Q: What surface of the FxLYD domain-containing protein from Halohasta does this 84-residue minibinder cover?

Target: MVRRPSRRQLLGGVGSVLTVGLTGCTDGSGGPDYEREAVELPAAAEPRTTAELSVATQQATTEPNDAVAPTSAVDLTDHAFVFESGYLGATVQGTVVNRAGSRIDSCEVRVRVYNGDDQLLGRYLDRVGGLDSGRSWRFTVIVLEAPGDIAYYDITALGTPG

Starting binder: SFSEDFREIRRLLQRLQQAIESGRPSEIDIDQLYRGLRLINNLLQAARWYRERGRGYDYDDYYSRRRLRRYVSAFIEILQILSQ

A: Its second and third helices cover the target's helix around Thr50 to Gln58, the loops carrying Glu63 and Leu144, and the strand around Arg123. All structures and outcomes here are computed, and none comes from an assay. Each design mutates the template, meaning the best binder so far.

Q: Up, down, or flat: predicted binding after D29T?

A: Down. The binder's Asp29 sits in a loop just before the second helix, with no lasting target contact. The threonine variant cannot be placed reliably, so contacts do not explain the loss.

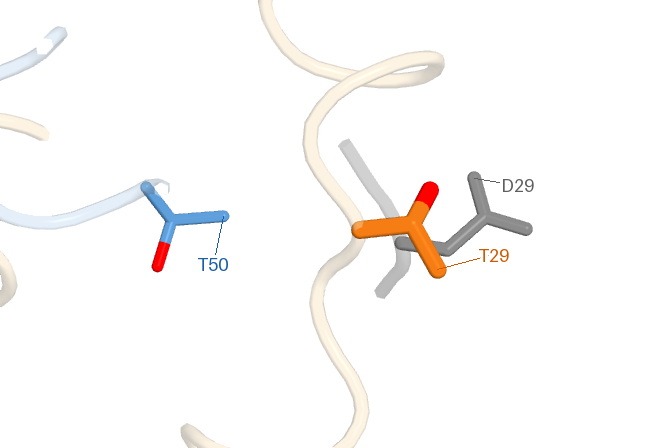
D29T near the target's Thr50, with the old side chain gray, the new one orange and target residues blue. Here and below, any dashes link polar atoms that lie close in one sampled model; the text follows the consensus of the predictions, so the two can differ.

Q: True or false: L33R strengthens predicted binding.

A: False; it gets much weaker. The binder's Leu33, in the second helix, rests against the target's Thr50 and Leu53. The variant's position is uncertain, but a long, charged side chain probably suits this largely nonpolar patch poorly.

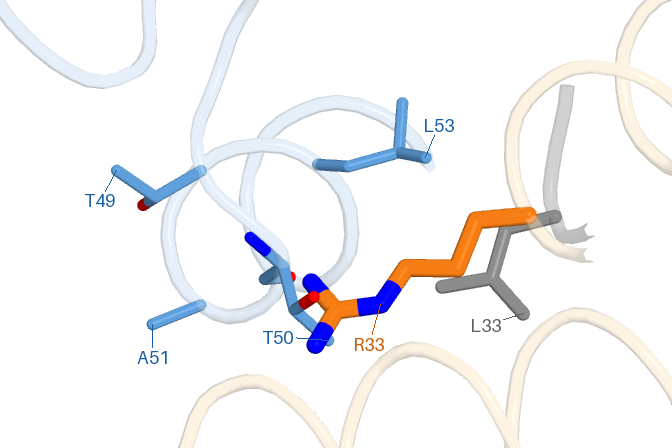
L33R laid onto the earlier pose, beside the target's Thr49, Thr50, Ala51 and Leu53.

Q: Might the V72L variant be expected to bind more poorly?

A: No; it should bind better, and it becomes the template. In the third helix, Val72 grazes the target's Thr61, while leucine grazes Thr57 and Thr62. The binder also shifts: its Tyr34 reaches the target's Leu144, its Gln45 hydrogen-bonds to the backbone of Thr62, and its Asn41 trades the backbone of Leu121 for that of Arg123. Some packing by its Leu33 and Trp49 is lost. The gain may owe more to this reseating than to leucine's own light contacts.

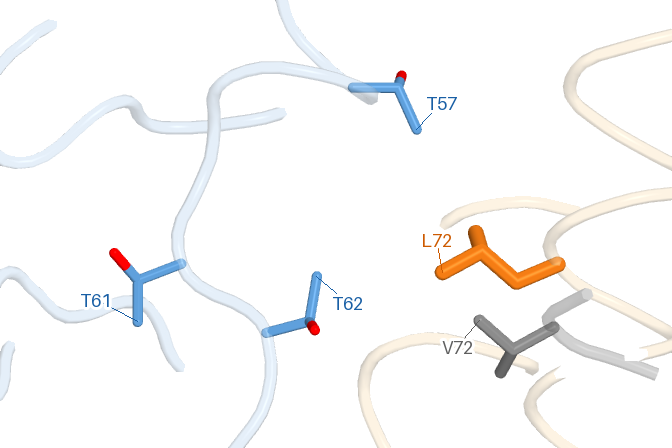
V72L with the target's Thr57, Thr61 and Thr62.

Q: Evaluate the effect of R48Y+E52D+R53Y+S73G on predicted affinity.

A: It decreases. Tyrosine keeps the contacts that the binder's Arg48 makes with the target's Pro64 and Asp66, but lacks its charge. The shorter Asp52 loses a salt bridge to the target's Arg110, and the binder's Arg65 loses one to Glu63. Binder positions 53 and 73 have no steady contact either way. No single mutation can be blamed.

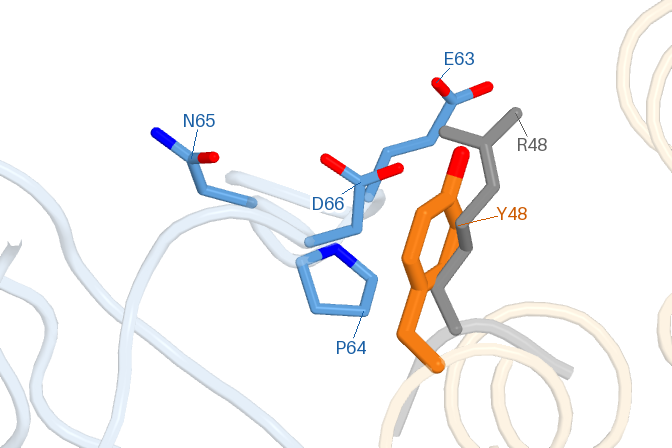
R48Y with the target's Glu63, Pro64, Asn65 and Asp66.

Q: Quick question: does R48D+R53K+R69E make the modelled binder bind better?

A: No, it is predicted to bind far worse, and no dependable pose emerges. In the template, the binder's Arg48 lies against the target's Pro64 and Asp66, its Arg69 pairs with Glu63, and its Arg53 is free. Two new acids facing an acidic loop plausibly cause repulsion.

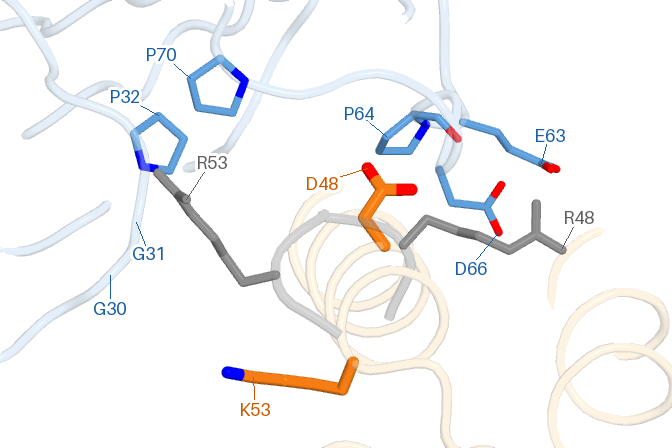
R48D and R53K laid onto the earlier pose, near target residues including Glu63, Pro64 and Asp66.

Q: Up, down, or flat: predicted binding after R48A?

A: Down. Alanine, in the second helix, still touches the target's Pro64 but no longer reaches Asp66. The binder's Trp49 gains contact with the target's Tyr34, without making up the loss. This lone mutation suggests that arginine's reach, its positive charge, or both, matter here.

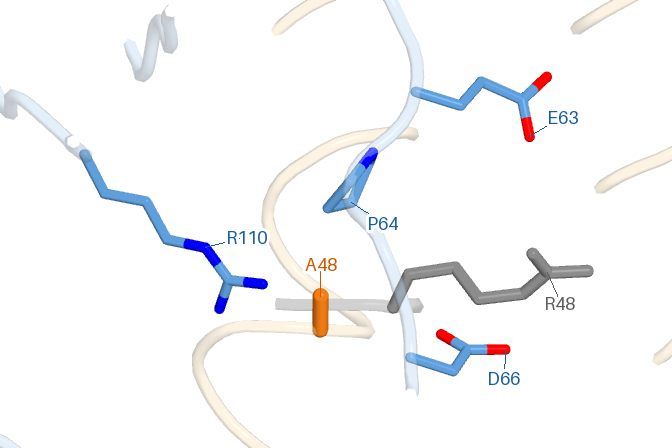
R48A with the target's Glu63, Pro64, Asp66 and Arg110.

Q: True or false: Y34F+N41Y+L44E+Y50S strengthens predicted binding.

A: False; it gets much weaker, with no trustworthy placement. The binder's Tyr34 nestles against the target's Leu53 and Leu144 to Ala146, and hydrogen-bonds to the backbone of the target's Arg48, which phenylalanine cannot do. Tyrosine at 41 may be too bulky to keep asparagine's bond to the target's Arg123 backbone. Glutamate replaces a leucine that skims the target's Glu63, while the binder's Tyr50 has no steady partner. Several causes are possible.

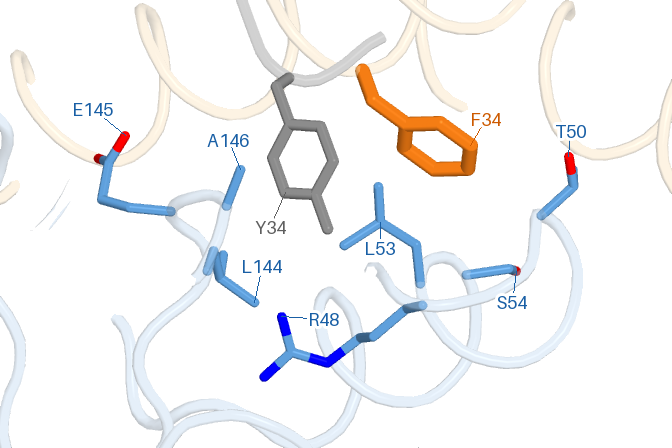
Y34F among target residues including Arg48, Leu53, Leu144, Glu145 and Ala146.

Q: Might the Y34Q+R48Y+R69H+L79N variant be expected to bind more poorly?

A: Yes, much poorer binding is expected, and the pose is unresolved. The binder gives up its Tyr34 ring and the arginines facing the target's Asp66 and Glu63. Polar asparagine also replaces its Leu79, which leans on the target's Leu53 and Ser54. Nonpolar packing and charge pairing probably suffer together.

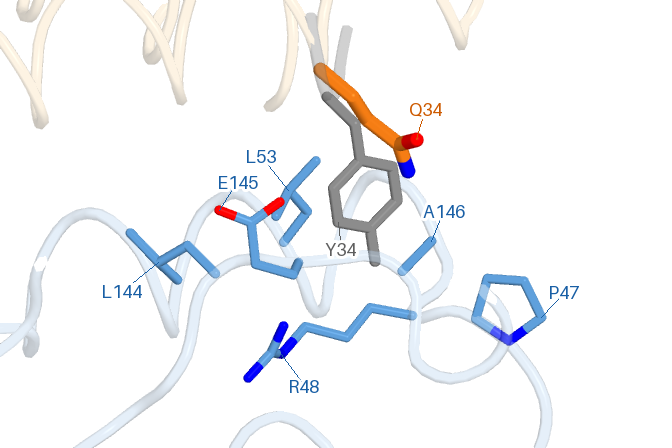
Y34Q laid onto the earlier pose, with the target's Pro47, Arg48, Leu53 and Leu144 to Ala146.

Q: Evaluate the effect of Q45V+R51N+G54D+Y62E on predicted affinity.

A: It increases, and all four mutations enter the template. In the second helix, valine gives up glutamine's hydrogen bond to the target's Thr62 backbone but fits against Thr62, Pro64 and Arg123. Loop position 51 goes from brushing the target's Asp66 to touching Gly31, and the binder's Trp49 gains the target's Leu125. Binder positions 54 and 62 stay out of contact. A compact side chain at 45 may help, though nothing isolates it.

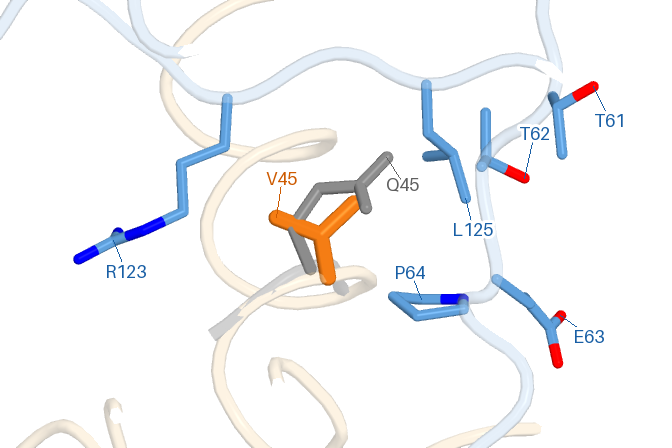
Q45V with the target's Thr61 to Pro64, Arg123 and Leu125.

Q: Quick question: does R65E make the modelled binder bind better?

A: No, it is predicted to bind far worse. The binder's Arg65, in the third helix, forms a salt bridge with the target's Glu63, and glutamate puts a negative charge there instead. Some packing is gained elsewhere and some lost, but swapping attraction for repulsion is the likely cause.

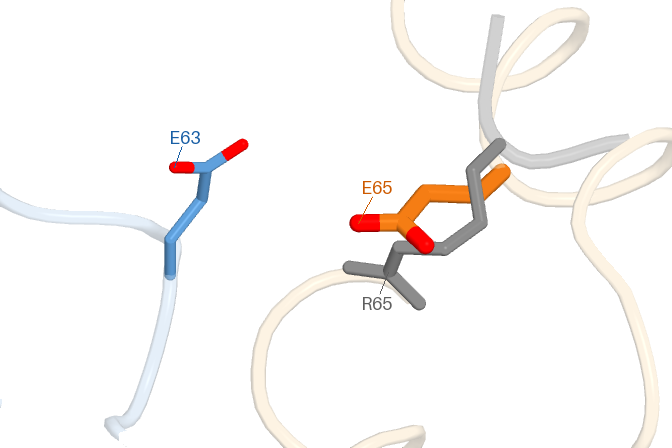
R65E beside the target's Glu63.

Q: Up, down, or flat: predicted binding after S3E+R48A+Y50P+E52D?

A: Sharply down. In this template, the binder's Tyr50 hydrogen-bonds to the target's Gly30 backbone and contacts Gly31, Pro32, Ala69 and Pro70; proline meets only Arg110. Asp52 loses glutamate's salt bridges to the target's Arg112 and Arg123. Position 48 still touches the target's Pro64, and position 3 remains free. The binder's Arg65 also parts from Glu63, and its Arg55 nears the target's like-charged Arg123, so the damage may be shared.

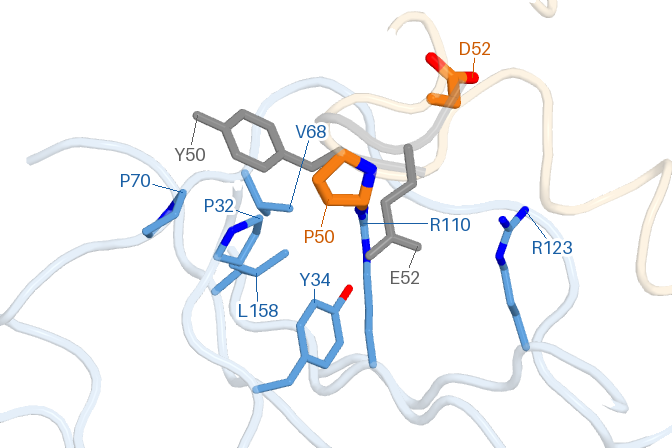
Y50P and E52D near target residues including Pro32, Pro70, Arg110 and Arg123.

Q: True or false: E52D+D60S+R70S strengthens predicted binding.

A: False; it gets weaker. The visible change is that Asp52 drops the salt bridges to the target's Arg112 and Arg123. Binder positions 60 and 70 have no steady target contact before or after, but could affect the binder's own shape, so the cause stays open.

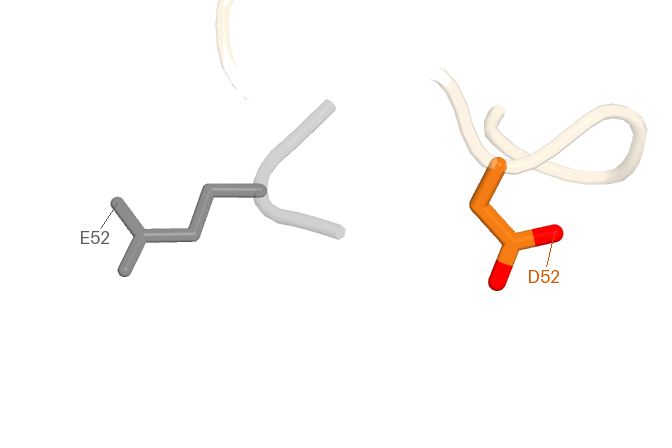
E52D with the old binder laid onto the new pose and no target residue close enough to draw.

Q: Might the L33I+Y34F+Y50D+L82G variant be expected to bind more poorly?

A: Yes, far poorer binding is expected, with no reliable fit. The binder loses the Tyr34 hydroxyl that bonds to the target's Arg48 backbone, the Tyr50 ring beside the target's Pro32 and Pro70, and the Leu82 side chain against Thr50. Its Leu33 has only light contact to lose. Glycine may also loosen the end of the third helix.

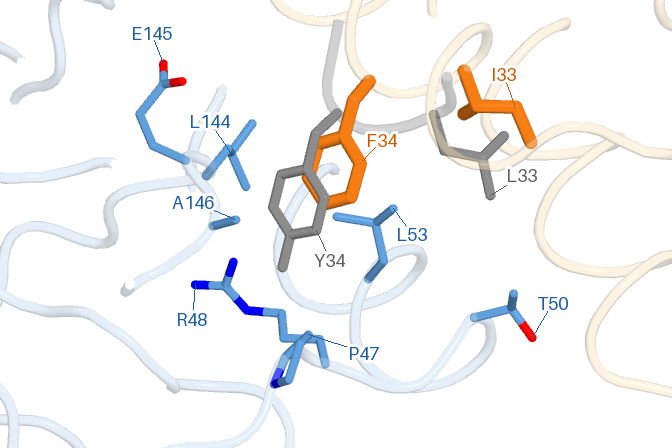
Y34F and L33I near target residues including Arg48, Thr50, Leu53 and Leu144.

Q: Evaluate the effect of V45A+E52D+L79M on predicted affinity.

A: It increases, and this becomes the template. Met79 keeps leucine's contacts with the target's Leu53 and Ser54 and adds Thr50. Ala45 lets go of the target's Thr62 but keeps Pro64 and Arg123, while the binder's Leu44 and Arg48 gain Glu63 and Asp66, respectively. Asp52 again loses its salt bridges, so they are evidently dispensable in this combination.

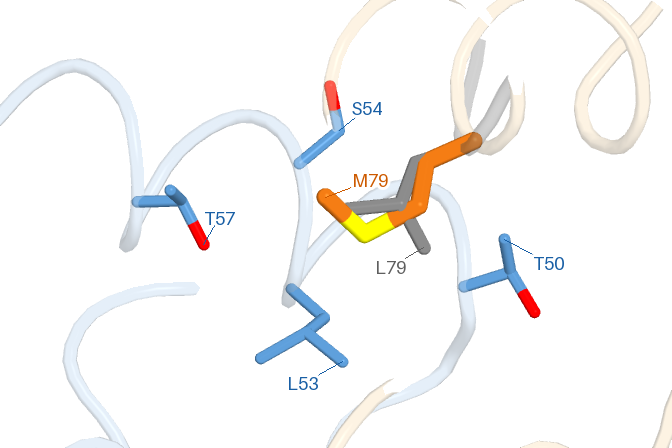
L79M with the target's Thr50, Leu53, Ser54 and Thr57.

Q: Quick question: does M79L make the modelled binder bind better?

A: No, it is predicted to bind worse. This reversal isolates position 79 and shows that methionine helps this template. Both side chains touch the target's Thr50, Leu53 and Ser54 here, so the partners alone do not explain it. Flexible, unbranched methionine may fit the helix surface more closely.

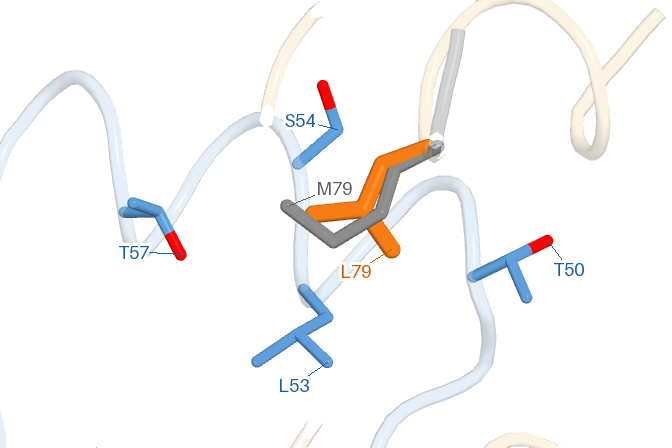
M79L with the target's Thr50, Leu53, Ser54 and Thr57.

Q: Up, down, or flat: predicted binding after R48Y+Y50M+R55L+L72I?

A: Down. The binder's Arg48 and Arg55 both form salt bridges with the target's Asp66, and neither replacement can. Isoleucine at 72 loses leucine's contact with the target's Thr57. Tyr50 has no steady partner in this template, and methionine only brushes the target's Arg110. The lost charge pairs are a plausible cause, though not a separable one.

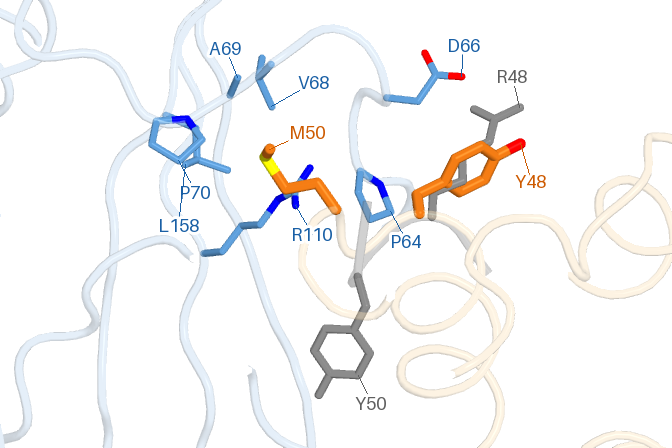
Y50M and R48Y near target residues including Pro64, Asp66 and Arg110.

Q: True or false: Y50F+L72I+M79P+Q80L strengthens predicted binding.

A: False; it gets much weaker, and the binder's placement is uncertain. Proline removes Met79's packing and may distort the third helix, which also holds Leu72 against the target's Thr57. The binder's Gln80 only skims the target's Ser54 and Gln58, and its Tyr50 is free. Proline is the chief suspect, but is not tried alone.

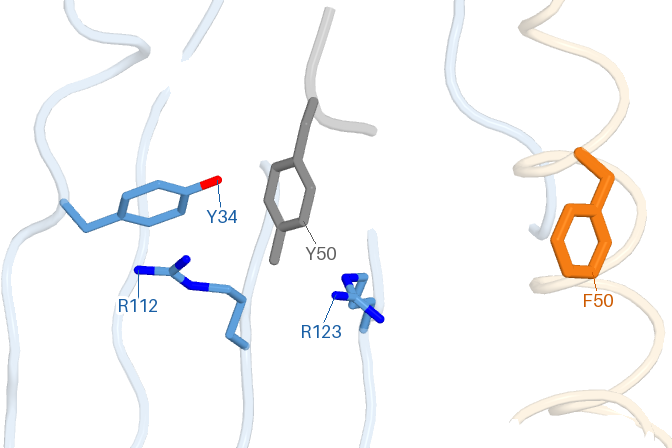
Y50F laid onto the earlier pose, with the target's Tyr34, Arg112 and Arg123.

Q: Might the Y57D variant be expected to bind more poorly?

A: No; binding should be similar, and the template stays. Neither side chain at this binder loop position holds a target contact. The binder's Asn42 gains a hydrogen bond to the target's Arg123, with no discernible benefit.

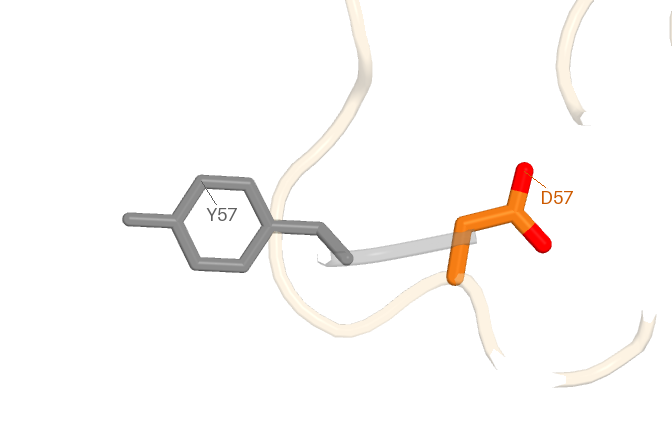
Y57D, with no target residue close enough to draw.

Q: Which design comes out best overall?

A: The one carrying Q45A+R51N+E52D+G54D+Y62E+V72L+L79M. It has a confidently modelled interface and is predicted to bind far better than the starting binder.

Final sequence: SFSEDFREIRRLLQRLQQAIESGRPSEIDIDQLYRGLRLINNLLAAARWYNDRDRGYDYDDEYSRRRLRRYLSAFIEIMQILSQ

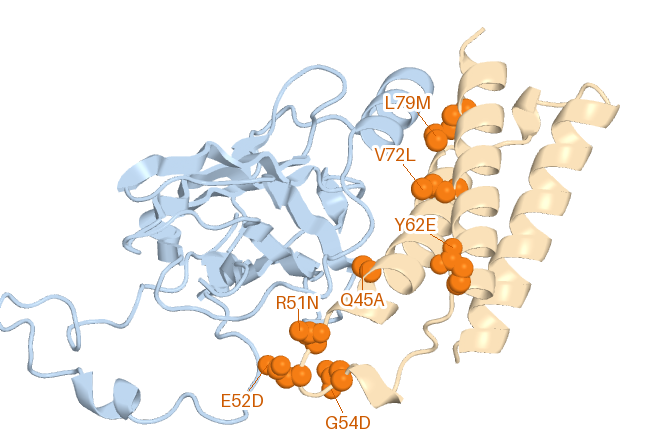
The final complex, with the target pale blue, the binder pale orange and side chains that differ from the start as orange spheres.

Q: What does this target want from a binder?

A: The predictions favor nonpolar side chains along the target's helix from Thr50 to Gln58: binder Ile30, Leu33, Leu37, Ile76 and Leu82, with leucine over valine at 72 and methionine over leucine at 79.

They favor positive charge toward the target's Glu63 and Asp66, from binder arginines 48, 55, 65 and 69. Single mutations support 48 and 65, although Arg65 is not among the final contacts.

Between these regions, the favored model sets the binder's Tyr34 against the target's Leu53 and Leu144, with a hydrogen bond to the backbone nearby. The binder's Arg38 pairs with the target's Glu145 and Asp149, its Asn41 and Asn42 bond to the strand backbone around Arg123, and its small Ala45 and large Trp49 lie against Pro64 and Arg123. These roles rest on contacts and combined mutations, so they are less certain.

The predictions disfavor acids facing the acidic loop, arginine at binder position 33 and threonine at 29. Replacing the binder's Tyr34, or putting proline or glycine in its third helix, also looks risky, though those changes appear only in combinations.